# Shaping a minibinder against a bacterial DUF2283 protein

We begin with a helical minibinder of 94 residues. Its third helix lies along the target, a bacterial DUF2283 domain-containing protein, and its first helix adds contacts alongside.

Target sequence: MFLSYDSEGDVLEVVFDESLHQAEQSAYQLRDGIIVYVAARSNKPVQLTLVSYRELARIHAIHFDGWQKLTAAARKRLFPIISSPPLSNFFKFDPKTGYGTIIFPTMPEILAIAA

Starting design: SEEELFSVLEKAAQKIQEDVLKDKGEDLEKPLKVIERFANFLEKVFDSILEETEDEEVKKKIKEYRDLVKNYLEFLLKLLKSLIKEKLEEEEEN

Folding the sequences together gives this model.
Amino acid sequence: MFLSYDSEGDVLEVVFDESLHQAEQSAYQLRDGIIVYVAARSNKPVQLTLVSYRELARIHAIHFDGWQKLTAAARKRLFPIISSPPLSNFFKFDPKTGYGTIIFPTMPEILAIAA
Amino acid sequence: SEEELFSVLEKAAQKIQEDVLKDKGEDLEKPLKVIERFANFLEKVFDSILEETEDEEVKKKIKEYRDLVKNYLEFLLKLLKSLIKEKLEEEEEN
């Protein structure tokens, strides 16, 4: 796992498994600036991209308006992935309301992902 | 002691989280110094552990943890410096 923060662009990229970067991936845009990459065959999270990270983190209730634009099949596939570690360490999403929040991960949580 | 340093790092990380989420704009140099001091301490701790470790698979796992901790601290430093820069730019405009 690797965190890459571009301070000029305010972009956080979290690479969960670099070995999967060359595998076929599906990209899911949950809203403008929140993109989840998933390995097509294993359903394992590959990367999370957060554009305007500081601004997203300041919003109390973020509208994940891209969720409703996904197909029903994509939502069924993606929900268990984003509701579980490691993605659930970086944001929380409530499909009932369509809203969520950015979570700031602690060092113990980051180390637990690597275990 | 390691427990004291971990407690101090957690407080610095909480301070960053509060400033990012609440936009408080308080003193950010203290968390910066804490993170830098902690990074130096951890480097020495990991070097000592690796010197005492003979099993190559255990060594590899320890190095992976070291690299991840270093990467997390670099993320915190970059984020904190970005917040400090944003605050200074606001003061110049006013």

Binder helix 3 runs from the target's nonpolar Met107, Ile110 and Leu111, past Leu3, Tyr5 and Phe104, to the charged Arg54 and Arg58. Every structure and binding effect we discuss is computed, and none is measured. Each candidate is built from the working design, the best so far, and compared with it.

## 1. Leu21Ile, Tyr72Gly, Leu79Phe

Binder Leu21 rests on target Ala57. Tyr72 hydrogen-bonds to the target's Pro105 backbone and covers Thr106, Met107 and Ile110, while Leu79 sits among target Tyr5, Tyr53, Arg54 and Phe104.

This candidate underperforms in silico. Phe79 keeps the same neighbors, but Ile21 drifts out of contact and Gly72 only grazes the target. Losing the tyrosine is a plausible cause, though the mutations cannot be separated.

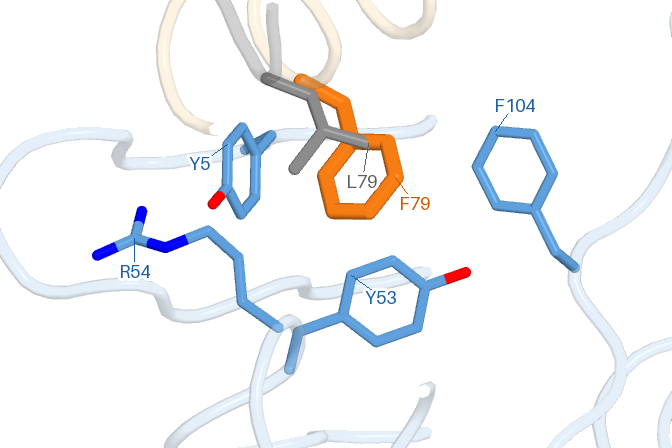
Leu79Phe among target Tyr5, Tyr53, Arg54 and Phe104, with the old side chain gray, the new one orange and target residues blue. The close-ups each come from a single predicted structure, whose polar contacts are dashed; some don't hold up in repeat predictions, and the text doesn't count them.

## 2. Val20Glu, Asn71Glu, Tyr72Glu

Binder Val20 touches target Ala57 and makes a backbone hydrogen bond with Arg58. Asn71 lies against target Phe2 and Leu3, hydrogen-bonding to the Leu3 backbone, and Tyr72 covers the Met107 region.

The calculation strongly disfavors this set and finds no reliable placement for the binder. Carboxylates are costly to bury against nonpolar surfaces, which may be the trouble.

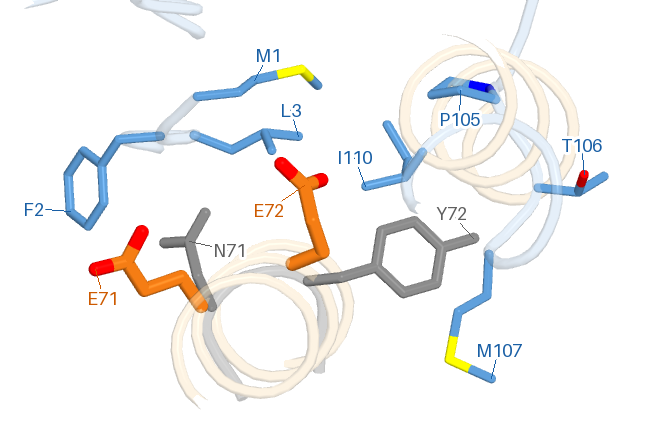
Tyr72Glu and Asn71Glu, laid onto the earlier design's pose, near target Phe2, Leu3, Pro105, Met107 and Ile110.

## 3. Leu21Glu, Asn71Val, Leu83Gln

Binder Leu21 meets target Ala57, Asn71 holds the target's Leu3 backbone, and Leu83 leans on target Arg54.

By the model, this candidate is far less likely to bind, and its position is uncertain. Valine has no side-chain hydrogen bond to offer, and both leucines turn polar; any of these could contribute.

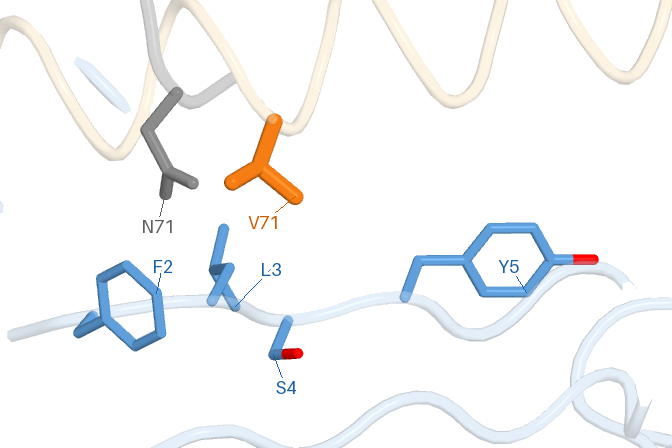
Asn71Val beside target Phe2, Leu3, Ser4 and Tyr5.

## 4. Phe6Trp, Val20Ile, Leu79Tyr

Binder Phe6 touches target Met107, Val20 meets target Ala57 and Arg58, and Leu79 occupies the hollow lined by target Tyr5, Tyr53, Arg54 and Phe104.

The combination is predicted to bind more tightly and becomes the working design. Trp6 extends to target Pro108, Tyr79 keeps the leucine's partners, and Ile20 loses regular contact. Larger rings may cover the surface better, but the credit belongs to the set.

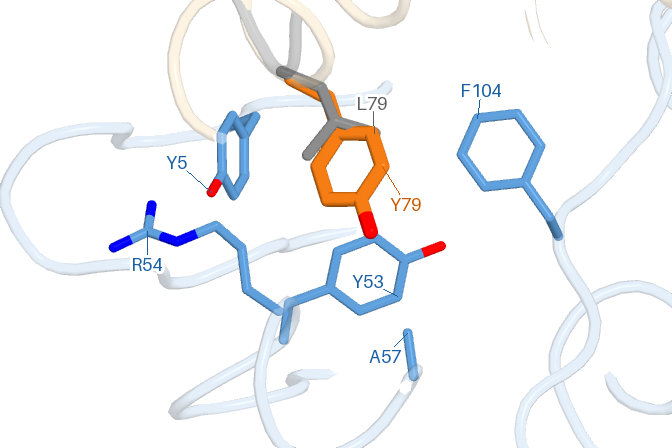
Leu79Tyr surrounded by target Tyr5, Tyr53, Arg54, Ala57 and Phe104.

## 5. Leu68Thr

Binder Leu68, in helix 3, lies against target Ile110 and Leu111.

With threonine, predicted binding is essentially unchanged, so we keep leucine. Thr68 retains target Leu111 and trades Ile110 for Ala114, apparently an even exchange.

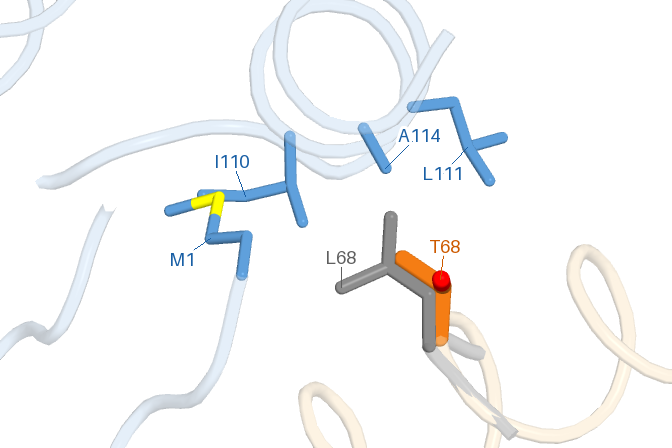
Leu68Thr near target Met1, Ile110, Leu111 and Ala114.

## 6. Glu86Asp

Toward the end of helix 3, binder Glu86 lies along target Arg54 and forms salt bridges with it and Arg58.

The calculation has no real preference here, and glutamate stays. The shorter Asp86 bridges only to target Arg58 and approaches the like-charged Glu55. This suggests that the Arg54 salt bridge adds little.

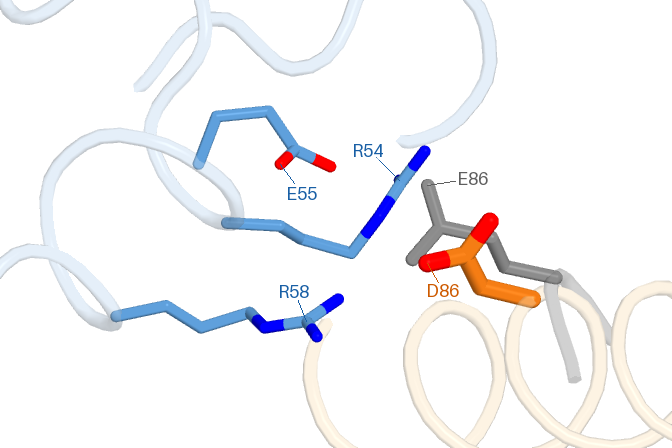
Glu86Asp facing target Arg54, Glu55 and Arg58.

## 7. Asn71Lys

Binder Asn71 nestles against target Phe2 and Leu3, with its hydrogen bond to the Leu3 backbone.

Lysine is computed to be unfavorable. It merely brushes those residues, and the hydrogen bond is gone. A short polar side chain probably suits this exposed strand backbone better than a long, flexible one.

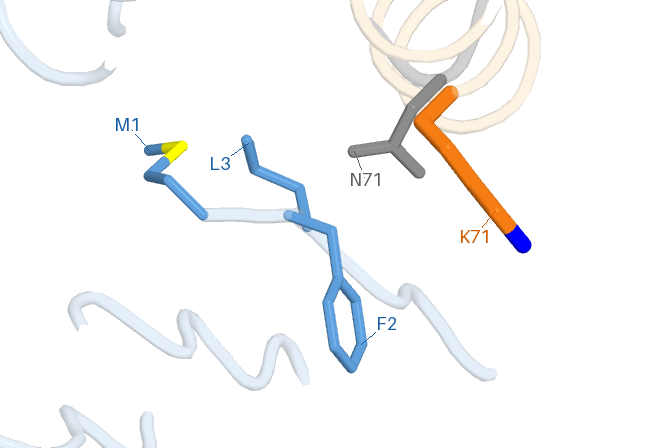
Asn71Lys next to target Met1, Phe2 and Leu3.

## 8. Ser82Asp

In helix 3, binder Ser82 hydrogen-bonds to target Tyr5 and Arg54.

We get a design predicted to bind more weakly. Asp82 gains a salt bridge with target Arg54 and a hydrogen bond to Ser7, but gives up the bond to Tyr5. The new pairing may not repay that loss and the cost of stripping water from a charge.

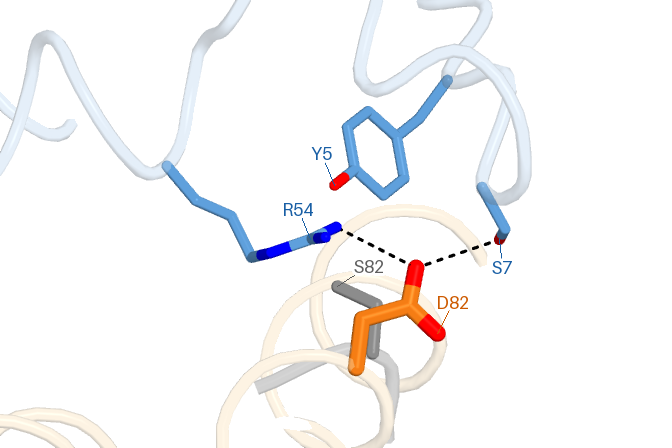
Ser82Asp among target Tyr5, Ser7 and Arg54.

## 9. Leu28Tyr, Asp67Arg, Glu86Trp

Binder Leu28, in helix 2, and Asp67, in helix 3, have no lasting contact with the target. Glu86 pairs with target Arg54 and Arg58.

Together, these mutations outperform the working design in silico, and we carry them all forward. Tyr28 stays off the interface, Arg67 hydrogen-bonds to the target's Met1 backbone, and Trp86 spreads across target Arg54, Glu55 and Arg58. An indole can lie against the flat ends and carbon stems of arginines, which could outweigh the lost salt bridges, though this candidate does not isolate it.

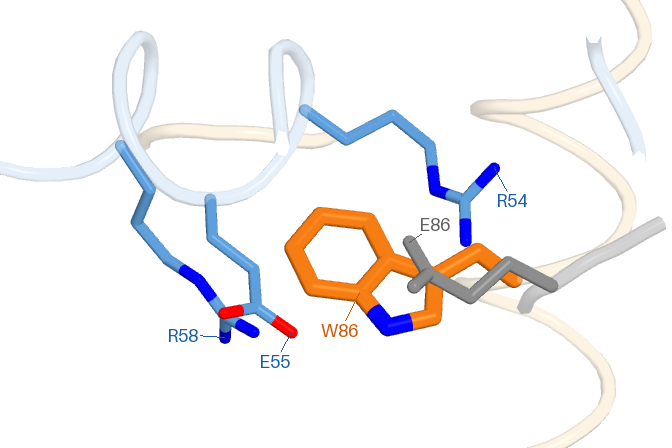
Glu86Trp against target Arg54, Glu55 and Arg58.

## 10. Glu2Gln, Glu10Leu, Leu83Ala

In binder helix 1, Glu2 skims target Leu111 and Glu10 touches target Thr106. Leu83 rests on target Arg54.

The model rates this candidate less likely to bind. Gln2 makes no consistent contact, Leu10 still meets Thr106, and Ala83 hardly reaches Arg54. Binder Ser82 also loses target Tyr5, so a looser fit around the arginine is one possible explanation.

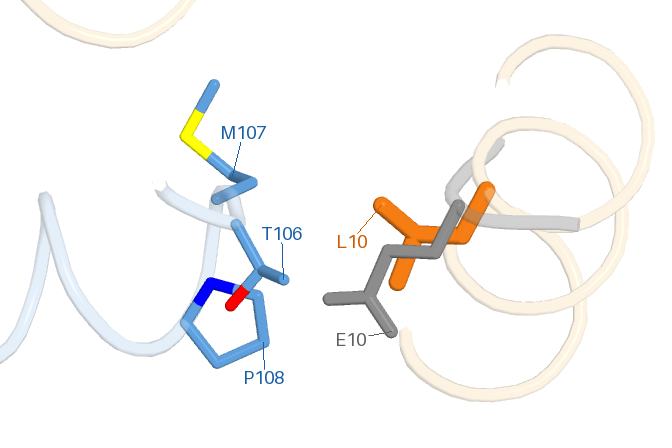
Glu10Leu near target Thr106, Met107 and Pro108.

## 11. Ala13Gly

Binder Ala13 sits in helix 1 without any sustained target contact.

Glycine is disfavored by the calculation. It also stays clear of the target, so the contacts do not explain the result. Its flexibility may weaken the helix.

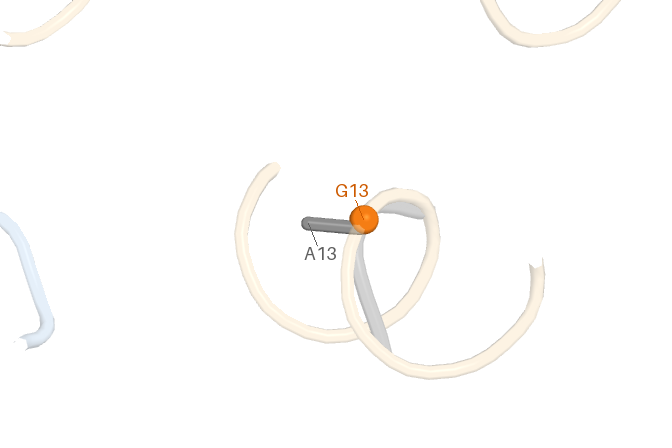
Ala13Gly, with no target residue close enough to be drawn.

## 12. Ser82Pro

Binder Ser82 lies against target Tyr5 and hydrogen-bonds to both Tyr5 and Arg54.

Proline underperforms badly in silico. Both hydrogen bonds disappear, and contacts shift as far away as binder Trp6, which leaves target Met107. Proline lacks the backbone NH a helix needs, so it probably distorts helix 3 as well as removing the hydroxyl.

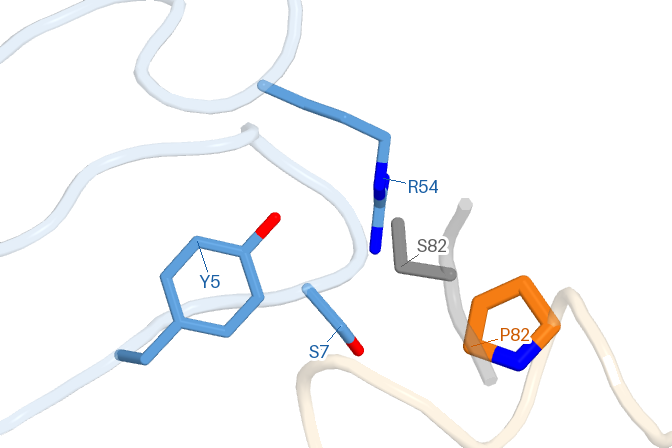
Ser82Pro beside target Tyr5, Ser7 and Arg54.

## 13. Leu21Met, Leu76Ile, Tyr79Trp

Binder Leu21 contacts target Ala57 and Arg58, Leu76 touches target Phe104, and Tyr79 fills the hollow between Phe104 and the target's Tyr5, Tyr53 and Arg54.

Binding is predicted to be much weaker. Met21 makes only glancing contact, Ile76 keeps Phe104, and Trp79 adds target Ala57. Elsewhere, binder Gln17 loses Phe104 and Glu90 loses its salt bridge to Arg58. The indole may be too bulky, but its effect is entangled with the others.

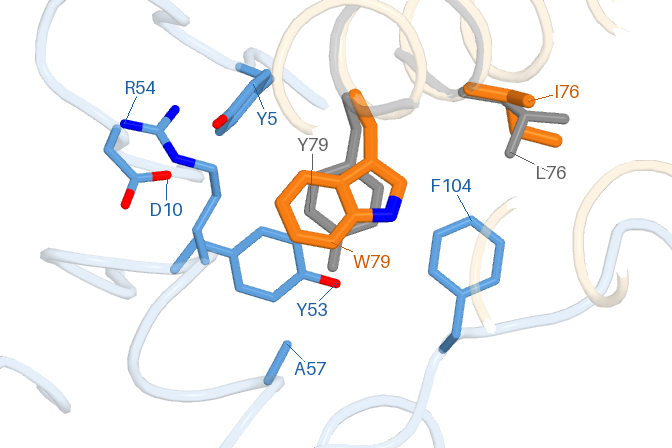
Tyr79Trp and Leu76Ile near target Tyr5, Tyr53, Arg54, Ala57 and Phe104.

## 14. Glu2Val, Asn71Ser, Ser82Gly

Binder Glu2 lightly touches target Leu111, Asn71 bonds to the target's Leu3 backbone, and Ser82 bonds to target Tyr5 and Arg54.

This set is computed to be unfavorable. Val2 is out of contact, and Ser71 preserves the backbone hydrogen bond. Gly82 loses both of serine's bonds, making it a likely suspect, in line with the other replacements there.

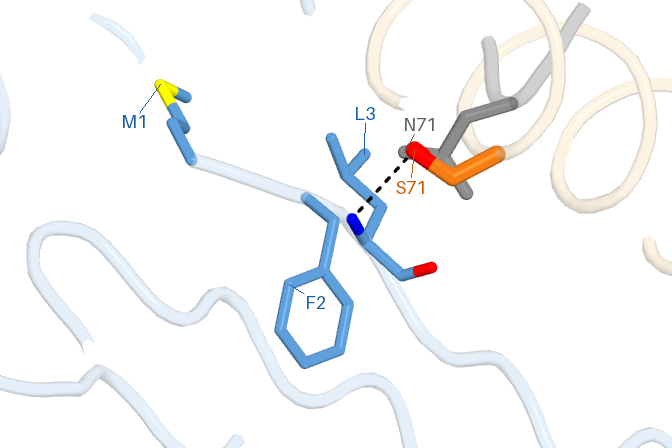
Asn71Ser alongside target Met1, Phe2 and Leu3.

## 15. Leu68Thr

We meet this mutation again in a working design that now includes Tyr28, Arg67 and Trp86. Here binder Leu68 touches only target Ala114.

This time the calculation favors threonine, and we adopt it. Thr68 contacts target Ile110, Leu111 and Ala114, while binder Leu9 and Leu73 join target Met107 and Arg67 releases target Met1. The smaller side chain may let the helices settle closer. Since the swap was neutral earlier, its value seems to depend on the surrounding sequence.

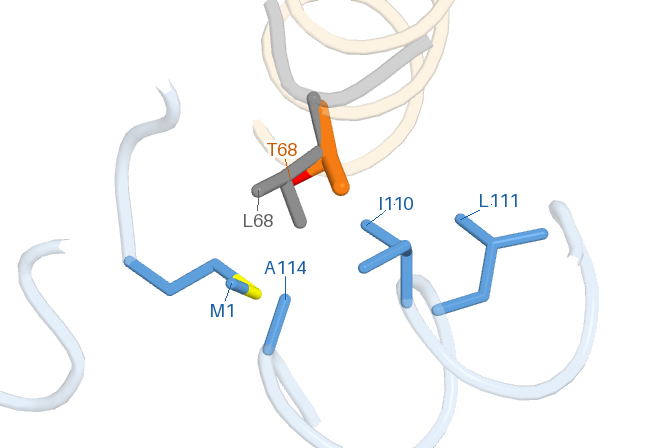
Leu68Thr beside target Met1, Ile110, Leu111 and Ala114.

## 16. Leu21Asp, Asn71Ser, Trp86Glu

Binder Leu21 lies on target Ala57 and Arg58, Asn71 holds the target's Leu3 backbone, and Trp86 covers target Arg54, Glu55 and Arg58.

In silico, the candidate underperforms. Asp21 falls away from the target, while Ser71 keeps the hydrogen bond. Glu86 bridges to both arginines but sits near the negative Glu55. Lost nonpolar coverage around Arg58 may be responsible.

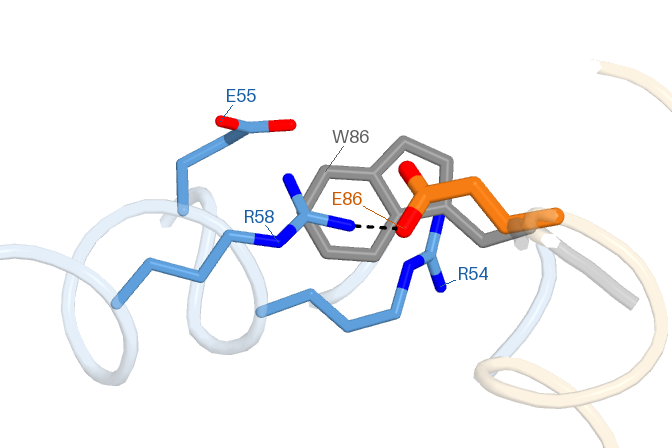
Trp86Glu near target Arg54, Glu55 and Arg58.

## 17. Tyr65Val

Binder Tyr65, in helix 3, leans against target Leu111.

Valine makes the design less likely to bind, by the model. It scarcely reaches Leu111, and binder Leu9 loses target Met107. This edge of the interface seems to need the tyrosine's reach, and valine is also a poor helix former.

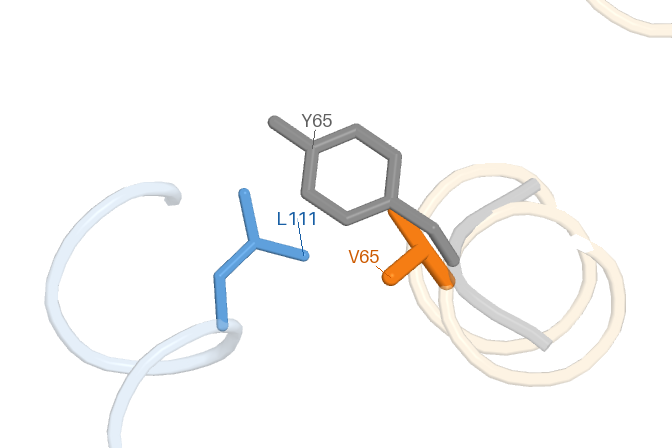
Tyr65Val next to target Leu111.

## 18. Trp86Glu

Binder Trp86 lies across target Arg54, Glu55 and Arg58, and here it alone changes.

Glutamate is predicted to bind more weakly. It restores salt bridges to both arginines, yet binder Leu21 loses target Ala57 and Ser82 is less snug against target Tyr5. This isolates a computed benefit for tryptophan, probably because broad coverage is worth more here than exposed charge pairs competing with water.

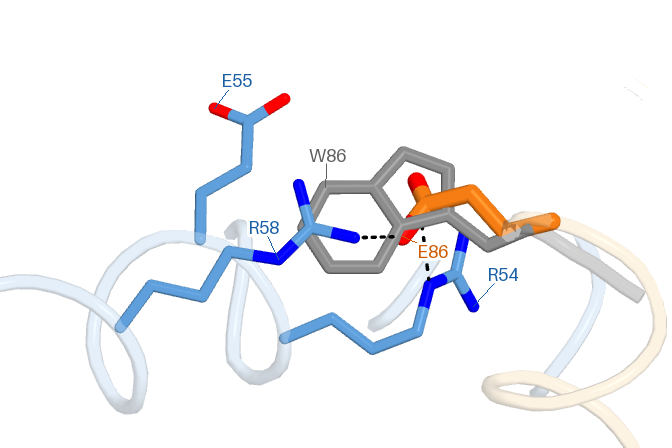
Trp86Glu opposite target Arg54, Glu55 and Arg58.

## 19. Val34Leu, Asn71Ser, Trp86Glu

Binder Val34, in helix 2, lies off the interface. Asn71 bonds to the target's Leu3 backbone, and Trp86 spans target Arg54, Glu55 and Arg58.

The calculation disfavors this combination. Leu34 remains away from the target, Ser71 maintains the backbone bond, and Glu86 pairs with the arginines while close to Glu55. Losing tryptophan could account for the result, as it is unfavorable by itself.

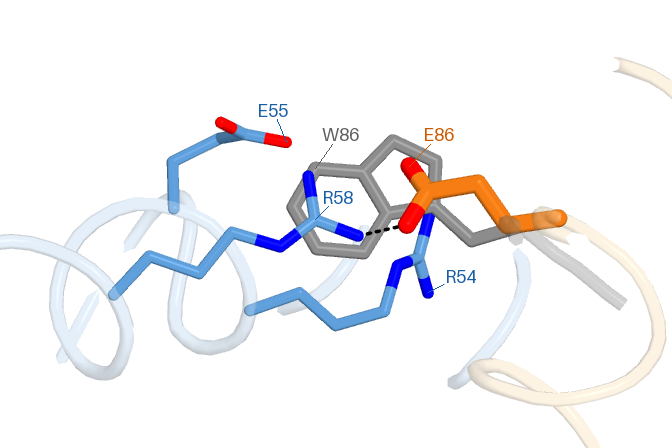
Trp86Glu with target Arg54, Glu55 and Arg58.

## The final design and what this target asks for

The best design overall is candidate 15, which carries Phe6Trp, Val20Ile, Leu28Tyr, Asp67Arg, Leu68Thr, Leu79Tyr and Glu86Trp. It is predicted to bind far more tightly than the start, with a confidently modelled interface.

Final design: SEEELWSVLEKAAQKIQEDILKDKGEDYEKPLKVIERFANFLEKVFDSILEETEDEEVKKKIKEYRRTVKNYLEFLLKYLKSLIKWKLEEEEEN

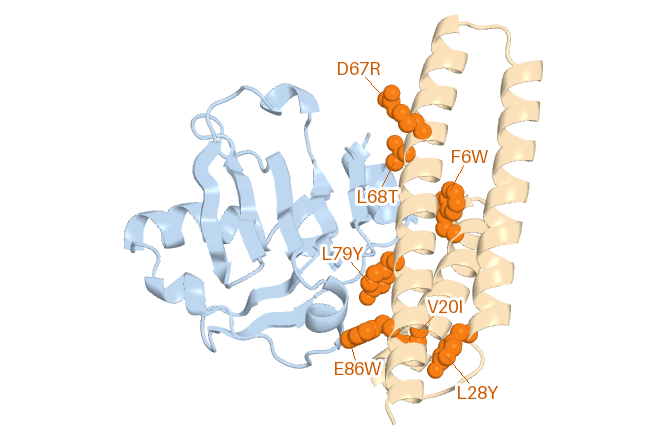
The whole final complex, with the target pale blue, the binder pale orange and side chains that differ from the start as orange spheres.

The predictions favor an intact helix 3 rich in aromatic side chains. Binder Tyr65 reaches target Leu111, and Trp86 covers target Arg54 and Arg58; single mutations support both. Tyr72 over target Pro105 and Met107, and Tyr79 beside target Tyr5 and Phe104, also belong to the favored pattern, though they change only in combinations. Binder Phe75, which contacts target Leu3, Tyr5, Leu12, Tyr53 and Phe104, is central but untested. From helix 1, Trp6 and Leu21 add nonpolar cover over target Met107 and Ala57, respectively.

Between these large side chains, the calculation prefers small polar ones: binder Asn71 for the target's Leu3 backbone, Ser82 for target Tyr5 and Arg54, and, in the final context, Thr68 against target Ile110, Leu111 and Ala114.

The predictions argue against glycine or proline in the contacting helices, lysine at binder position 71, and a short side chain at 65. They also discourage choosing an acid at 82 or 86 just because an arginine is nearby: this target is predicted to prefer a small hydroxyl at the first position and a broad ring at the second.